A helical minibinder for the small subunit of 3-isopropylmalate dehydratase

The target is the small subunit of 3-isopropylmalate dehydratase, an enzyme of leucine biosynthesis, from Caldanaerobacter subterraneus subsp. tengcongensis.

Target sequence: MQGKAIKYGDNIDTDVIIPARFLNTSDPKELAEHCMEDLDREFKNKVKEGDILVVGENFGCGSSREHAPLAIKASGISCIIAKSFARIFYRNAINIGLPILESREAVDGIEEGDIVSVDVDNGIIRNVTKGTEFKAQPFPEFIKEIIKYGGLINYVREKVR

The site is mostly helical. It includes a polar region around Ser64, Glu66, Arg91, Asn92 and Asn95, and a stretch from Phe142 to Arg161 in which hydrophobic side chains lie among charged ones. The binder, an 80-residue miniprotein, faces it mainly with helices 3 and 4.

Starting binder sequence: NKAKRKRAGKRLKDVVYKEASGDKKFIKIVNSIDDLDDLMFAIGKYIVAKLKEISDDDEALKKFKTKFAKKVLEILEELQ

Here is the predicted structure of the unmutated complex.
């Protein structure tokens, strides 16, 4: 996958990702419209389908909020690269098949607007703009399987056919 | 939604206790989980591992799919 990097900082919590006032809907289009709204009102206008979110430490901290990774996925973000993820966000993202990668070096080596190429299966992150390459933390095989099918429900549905 | 999710968590555990009782390590893990998303993650991991383990046994696959995986799917689809 390849897209433009959209970069933010550390400690972006689930209230920042999708404010509580929007949690009475599960409509992906409505959630995407308000994704990151309190952090960056221009997020919805910046993001194009396939773009890559690059963030710092502890992304998705705060309370469990399945709407958060759903809003990010529905906005057109294809992958999140972070220095670290909060455990609950990590699991919610995997459950819906949103690819996430941990790489401190990649986050430090990618600037807003850089073109980034990601090989999720091999954990390879390329900064195409700068001609650099980074390794992400490896995924357990079962996580790769769930992501491949677009989330847990899709995975199980296909396997019981 | 909170009540629906709580009910789904209980139903998922009931499927595990009834249909995966022979997997004592998995039962212990499920017992320690209170959060629905953590439970779904643990069940997903179990399904991937089990399907790989029994991949060469057509009868075990059929039984696992109908007795366990399909029941899990029904509960998860009701959450959507």
């Amino acid at each position: 996958m390849q897209g433009k990097a959209i970069k933010y900082g550390d400690n972006i919590d689930t209230d920042v990702i999708i404010p509580a006032r929007f949690l009475n809907t599960s409509d992906p289009k409505e959630l995407a419209e308000h994704c990151m709204e309190d952090l960056d009102r221009e997020f919805k206008n910046k993001v194009k389908e396939g773009d890559i979110l690059v963030v710092g430490e502890n992304f998705g901290c705060g309370s469990s909020r399945e709407h958060a990774p759903l809003a990010i996925k529905a906005s057109g973000i294809s992958c999140i690269i972070a220095k670290s993820f909060a455990r609950i966000f990590y699991r919610n993202a995997i459950n819906i098949g949103l690819p996430i990668l941990e790489s401190r070096e990649a986050v430090d080596g990618i600037e807003e607007g850089d073109i980034v190429s990601v090989d999720v299966d091999n954990g390879i992150i390329r900064n195409v703009t700068k001609g650099t390459e980074f390794k992400a933390q490896p995924f357990p095989e079962f996580i790769k399987e769930i992501i491949k099918y677009g989330g847990l429900i899709n995975y199980v549905r296909e396997k019981v056919r | 939604n909170k009540a629906k999710r709580k009910r789904a968590g209980k139903r998922l555990k009931d499927v595990v206790y009834k249909e995966a009782s022979g997997d004592k390590k998995f039962i212990k893990i499920v017992n320690s989980i209170d959060d629905l998303d953590d439970l779904m993650f643990a069940i997903g991991k179990y399904i991937v591992a089990k399907l790989k383990e029994i991949s060469d046994d057509d009868e075990a696959l059929k039984k696992f799919k109908t007795k366990f995986a399909k029941k899990v799917l029904e509960i998860l689809e009701e959450l959507q």

All structures and outcomes described here are computational predictions, and none is an experimental measurement. Each mutant is made from the best design so far, called the template, and compared with it. Edits always refer to binder residues.

1. Lys65Gly removes a helix 4 side chain that hydrogen-bonds to the backbone of the target's Lys159 and rests against its Val160. Computed binding goes down steeply, and the edit is dropped. The model no longer places the binder with confidence. The lysine probably helps fasten helix 4 to this end of the site, and glycine may also loosen the helix itself.

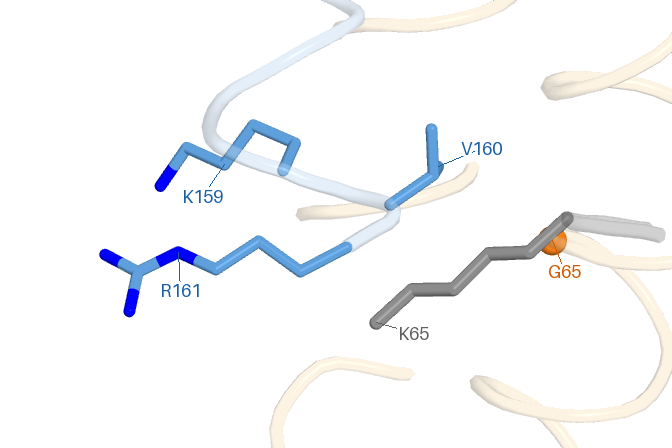
Lys65Gly near the target's Lys159, Val160 and Arg161, with the old side chain in gray, the new one in orange and target residues in blue. In every panel, a dashed line is a polar contact in that particular model; the text follows the consensus of the predictions, so the two can differ.

2. Lys45Leu replaces a helix 3 lysine that lies against the target's Phe142. The modelled interface deteriorates sharply, so the template keeps its lysine. Leucine still touches Phe142, and the contacts do not account for the loss. The position may be partly exposed to water, which would suit a chain with a charged tip better than a wholly hydrophobic one.

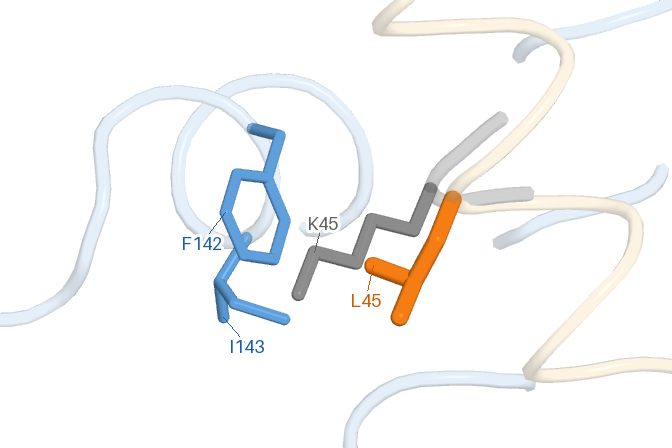
Lys45Leu with the target's Phe142 and Ile143.

3. Ala60Glu adds a negative charge to helix 4, where the alanine has no steady contact with the target. Computed binding stays about level, and the edit is not adopted. The glutamate finds no lasting partner either, and presumably stays in solvent.

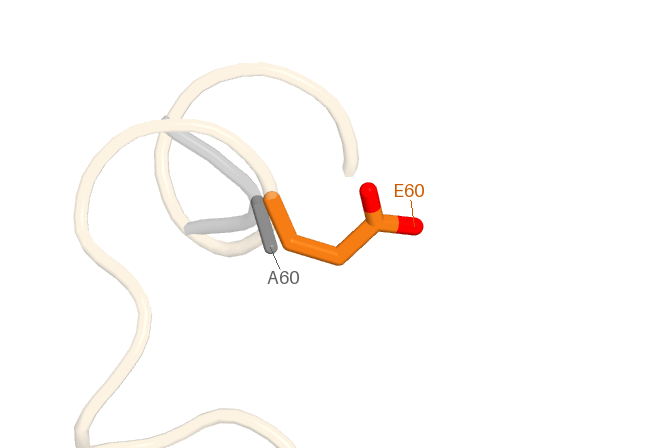
Ala60Glu, with no target residue near enough to be drawn.

4. Leu76Ala shortens a helix 4 side chain that packs against the target's Leu152 and Ile153. The modelled interface deteriorates, and Leu76 stays. Alanine still meets Ile153 but no longer reaches Leu152, so the likely cost is hydrophobic surface left uncovered.

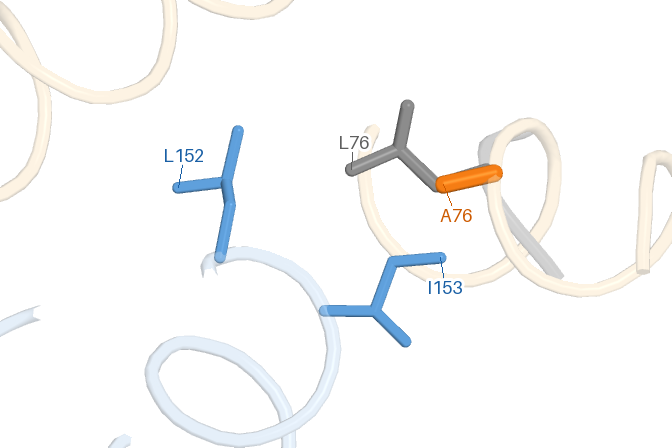
Leu76Ala with the target's Leu152 and Ile153.

5. Phe41Leu and Lys65Thr are made together. On helix 3, Phe41 sits among the target's Arg91, Ile94, Phe142 and Ile143, while Lys65 holds the backbone of the target's Lys159 and touches its Val160. Computed binding goes down by a wide margin, and both edits are discarded. No reliable pose emerges. Leucine may underfill the space of the aromatic ring, but removing Lys65 was enough to unsettle mutant 1, so the effect of Phe41Leu cannot be separated out.

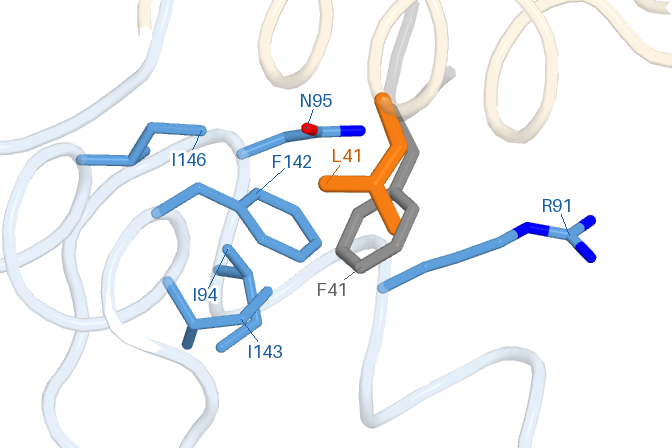
Phe41Leu with the target's Arg91, Ile94, Asn95, Phe142, Ile143 and Ile146.

6. Asp38Gly takes from helix 3 an aspartate that forms salt bridges with the target's Arg87 and Arg91 and also packs against Arg91. The modelled interface improves, and this mutant becomes the template. Glycine only grazes Arg91, so the contacts offer no ready explanation. One possibility is that the salt bridges did not repay the cost of stripping water from the charges; another is that the extra room lets the helix settle more comfortably.

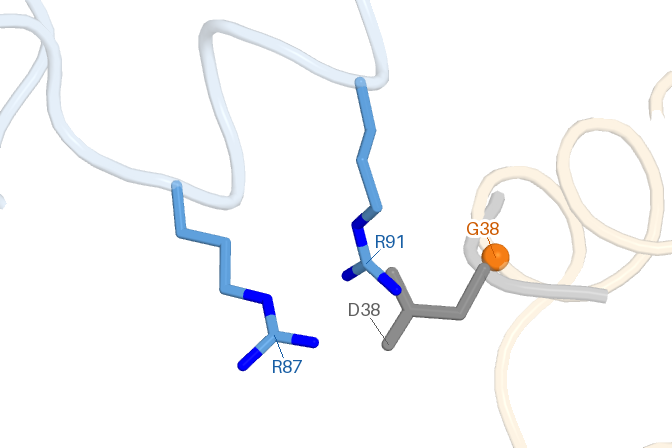
Asp38Gly with the target's Arg87 and Arg91.

7. Lys45Glu reverses the charge of the helix 3 residue lying against the target's Phe142. Computed binding is essentially unchanged, and the template stands. Glutamate keeps the Phe142 contact. Read alongside mutant 2, this suggests that a flexible chain with a polar end matters more here than the sign of its charge.

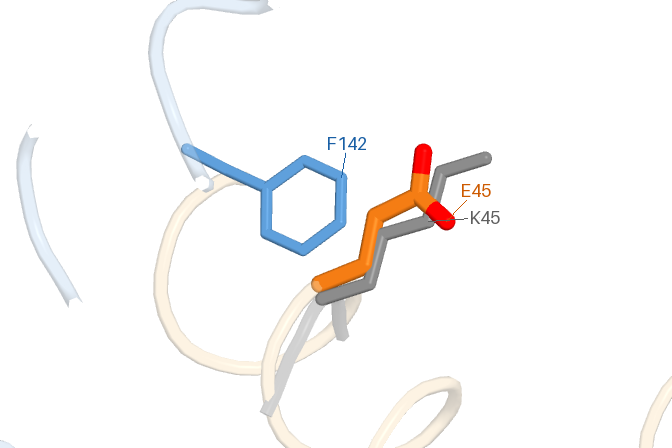
Lys45Glu with the target's Phe142.

8. Ile47Leu and Lys65Asp change a helix 3 residue that brushes the target's Tyr155 and Val156, and the helix 4 lysine bonded to the backbone of its Lys159. The modelled interface deteriorates severely, and neither edit is kept. The binder's placement again becomes uncertain. Aspartate is short and cannot donate a hydrogen bond to a backbone carbonyl as lysine can. That fits the other replacements of Lys65, although a contribution from Ile47Leu cannot be excluded.

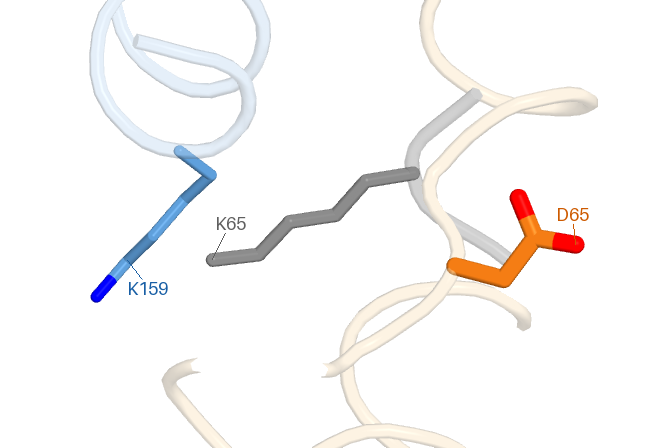
Lys65Asp near the target's Lys159, with the mutant laid onto the template's pose.

9. Lys70Arg and Leu76Glu both fall on helix 4, where Lys70 lightly touches the target's Val160 and Leu76 covers its Leu152 and Ile153. Computed binding goes far down, and the pair is set aside. Arg70 packs against Val160 and the binder's Ile47 gains a contact with Val156, but Glu76 keeps only Ile153. The binder's Gln80 also loses its packing on Ile153 and a hydrogen bond to Arg157. A charge placed on a hydrophobic patch is the likelier cause, in keeping with mutant 4, though the edits are not tested separately.

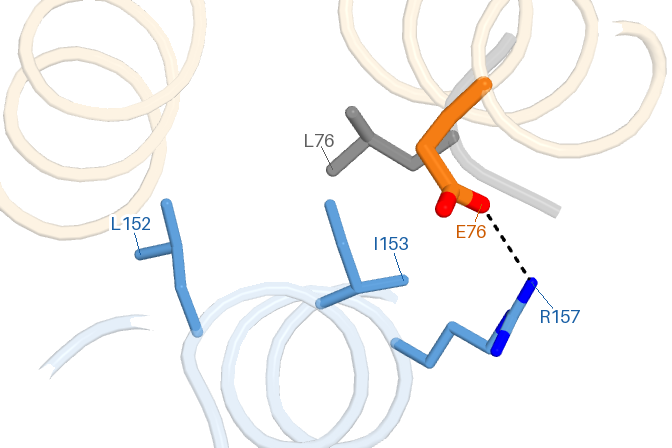
Leu76Glu with the target's Leu152, Ile153 and Arg157.

10. Arg5Asn and Leu73Ile alter a helix 1 arginine that packs against and forms a salt bridge with the target's Glu66, and a helix 4 leucine that rests on its Val156 and Arg157. The modelled interface deteriorates greatly, leaving the template as it is. The prediction settles on no dependable pose. Asparagine cannot supply a countercharge to Glu66, which is a plausible reason, but this mutant alone cannot apportion the loss.

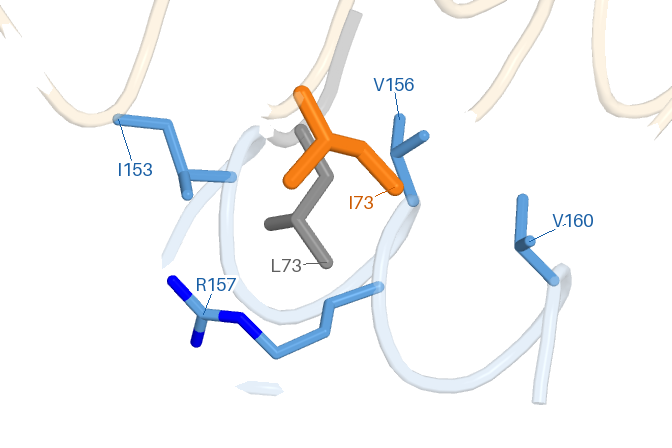
Leu73Ile with the target's Ile153, Val156, Arg157 and Val160.

11. Ala69Leu enlarges a helix 4 residue that makes only glancing contact with the target's Val156 and Val160. Computed binding goes up, and the edit is carried forward into a new template. Leucine packs against Val156 and Lys159, apparently filling space that alanine left empty. Nearby binder residues adjust as well: Leu73 gains a contact with Val160, and Lys65 moves its hydrogen bond from the backbone of Lys159 to that of Arg161.

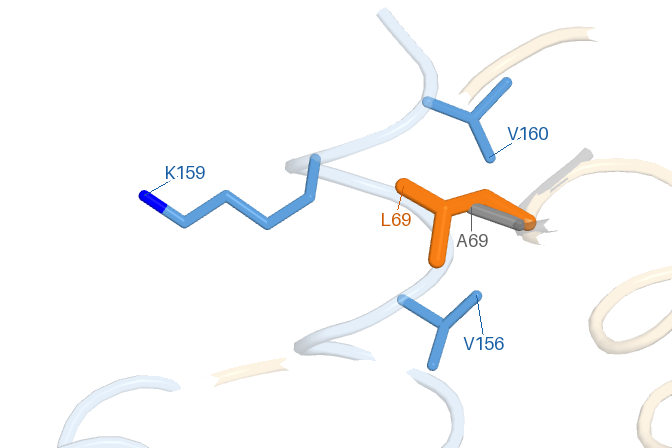
Ala69Leu with the target's Val156, Lys159 and Val160.

12. Leu69Phe puts an aromatic ring in place of the leucine packed against the target's Val156 and Lys159. The modelled interface deteriorates markedly, and leucine is retained. Phenylalanine touches Lys159 and Val160 but leaves Val156. The binder's Lys65 regains its bond to the Lys159 backbone and its Ile47 meets Tyr155, without making up the loss. The space seems to suit a medium aliphatic chain, with alanine too small and a rigid ring too bulky.

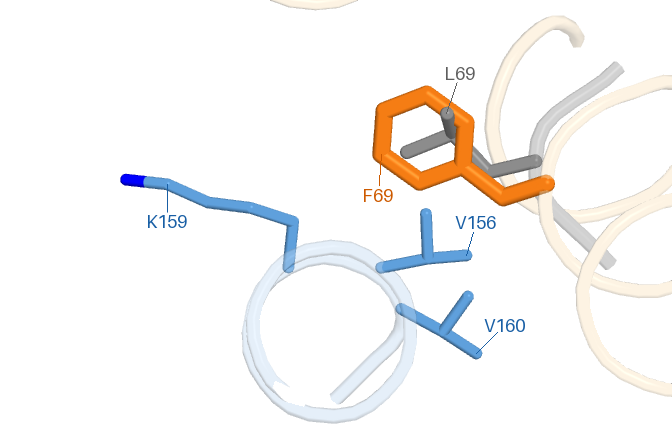
Leu69Phe with the target's Val156, Lys159 and Val160.

13. Lys70Leu swaps a helix 4 lysine, now resting on the target's Val160, for a hydrophobic residue. Computed binding hardly moves, so the lysine remains. Leucine also packs against Val160, while the binder's Leu73 loses its contact there. One hydrophobic contact may simply be traded for another.

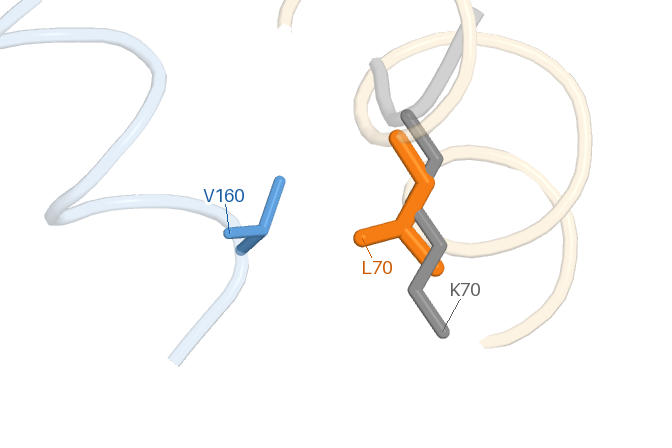
Lys70Leu with the target's Val160.

14. Leu73Ile, this time alone, moves the branch point of a helix 4 side chain that touches the target's Val156, Arg157 and Val160. The modelled interface is about as good as before, and the edit is not taken up. Isoleucine keeps Val156 and Arg157 and exchanges Val160 for Ile153. This tolerance points to Arg5Asn as the main problem in mutant 10, with the caveat that the template has since changed at position 69.

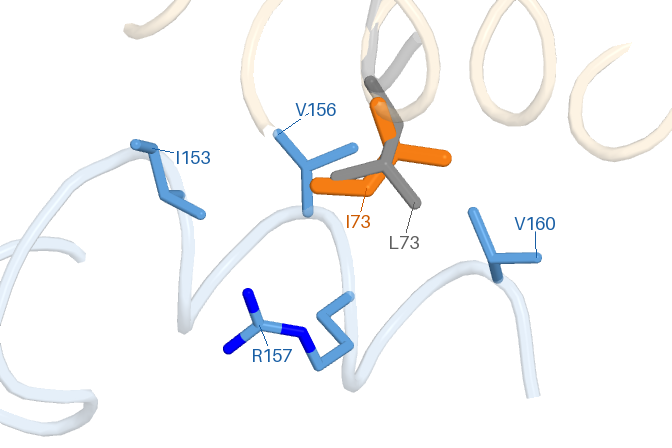
Leu73Ile with the target's Ile153, Val156, Arg157 and Val160.

15. Val48Asp introduces a carboxylate where a helix 3 valine packs against the target's Phe142, Glu145 and Tyr155. Computed binding goes down, and the valine is kept. Aspartate holds on to Phe142 alone. Elsewhere in the binder, Leu69 loses Val156 and Lys65 picks up Val160. A negative charge is probably unwelcome both between aromatic rings and close to Glu145.

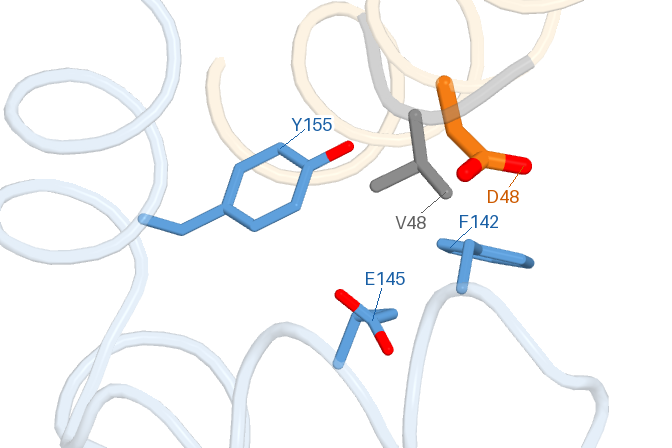
Val48Asp with the target's Phe142, Glu145 and Tyr155.

16. Asp37Asn neutralizes a helix 3 residue that packs against the target's Asn92 and hydrogen-bonds through its own backbone to the target's Asn95. Computed binding holds roughly steady, and the template is unchanged. Asparagine preserves these contacts and adds a hydrogen bond to Asn92, while the binder's Arg5 stops packing against Glu66. The new bond may be worth little in a polar region where water can compete for it.

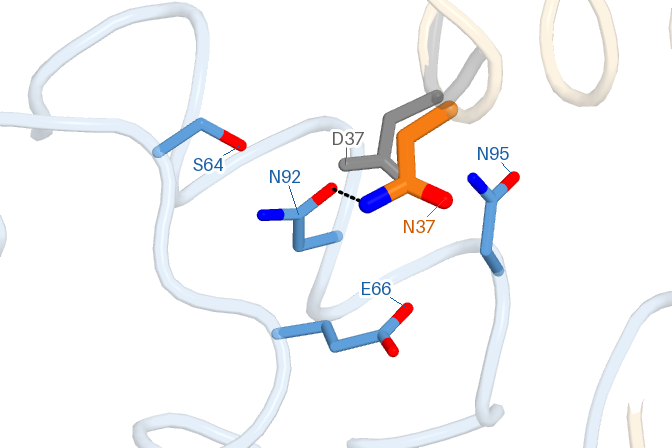
Asp37Asn with the target's Ser64, Glu66, Asn92 and Asn95.

17. Lys45Ile places a β-branched hydrophobic residue at the helix 3 position that touches the target's Phe142. The modelled interface deteriorates, and the edit is left behind. Isoleucine keeps that contact and the binder's Ile47 gains one with Tyr155, so lost packing is not the explanation. With leucine also disfavored and glutamate tolerated, the position appears to prefer a charged end that can remain hydrated.

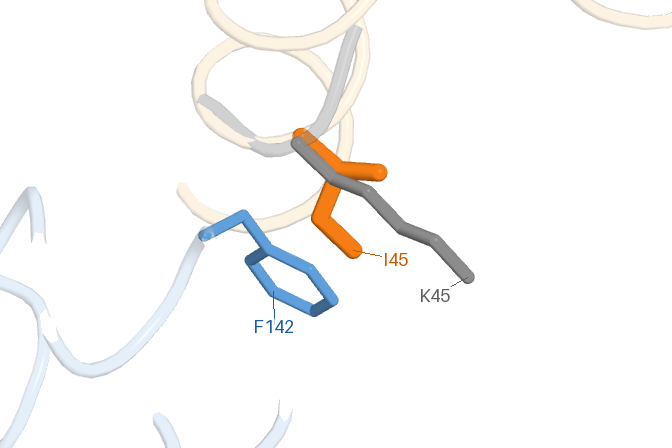
Lys45Ile with the target's Phe142.

18. Met40Lys and Ala42Glu both lie on helix 3, where Met40 packs against the target's Asn95 and Leu152 and Ala42 has no steady contact. Computed binding goes up, and both edits enter the template. Lys40 keeps the Leu152 contact and forms a salt bridge with Glu66, from which the binder's Arg5 withdraws. The binder's Leu51 gains a contact with Tyr155, and Glu42 stays clear of the target. Lysine may suit a spot that calls for a hydrocarbon stem and a positive tip, but Glu42 could help indirectly, and neither edit is tested alone.

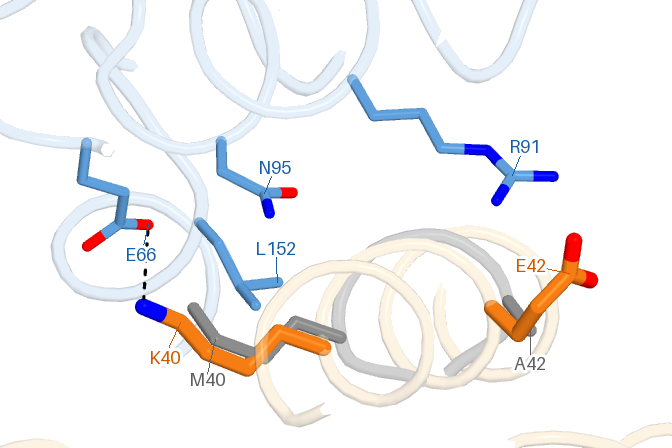
Met40Lys and Ala42Glu with the target's Glu66, Arg91, Asn95 and Leu152.

Mutant 18 is the best design overall, carrying Asp38Gly, Met40Lys, Ala42Glu and Ala69Leu. Its interface is predicted with confidence, and its computed binding is far above that of the starting design.

Final binder sequence: NKAKRKRAGKRLKDVVYKEASGDKKFIKIVNSIDDLDGLKFEIGKYIVAKLKEISDDDEALKKFKTKFLKKVLEILEELQ

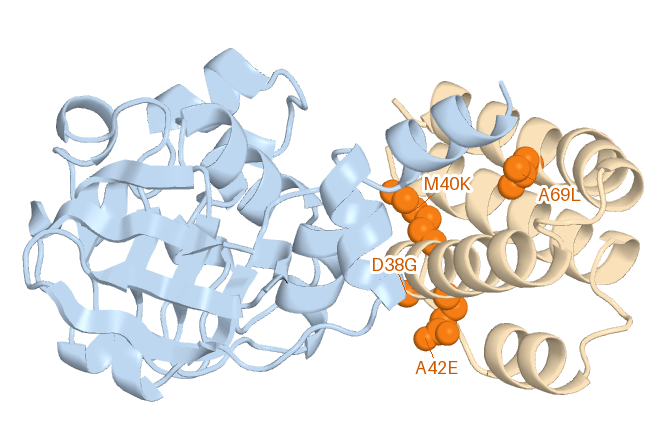
The whole final complex, with the target in pale blue, the binder in pale orange and the side chains that differ from the start as orange spheres.

For this target, the predictions favor a hydrophobic face spread over two helices. On helix 3, the binder's Phe41 sits against the target's Ile94, Phe142 and Ile143, although the need for its ring is not tested in isolation, and Val48 supplies a nonpolar contact with Phe142 and Tyr155. On helix 4, the favored residues are leucine at 69 beside the target's Lys159, leucine or isoleucine at 73 over its Val156, and leucine at 76 over its Leu152 and Ile153.

Around that face, the predictions favor lysine at binder position 65 to reach the target's backbone, a charged residue of either sign at 45, and glycine over aspartate at 38. They also appear to favor a positive partner for the target's Glu66, supplied first by Arg5 and finally by Lys40. The binder's Glu77 pairs with the target's Arg157 but is never varied, and positions 37, 60 and 70 tolerate the single edits tried. The changes to avoid, by these predictions, are shortening Lys65, placing leucine or isoleucine at 45, putting an aromatic ring at 69, shrinking Leu76, and introducing an acidic side chain at 48 or, probably, at 76.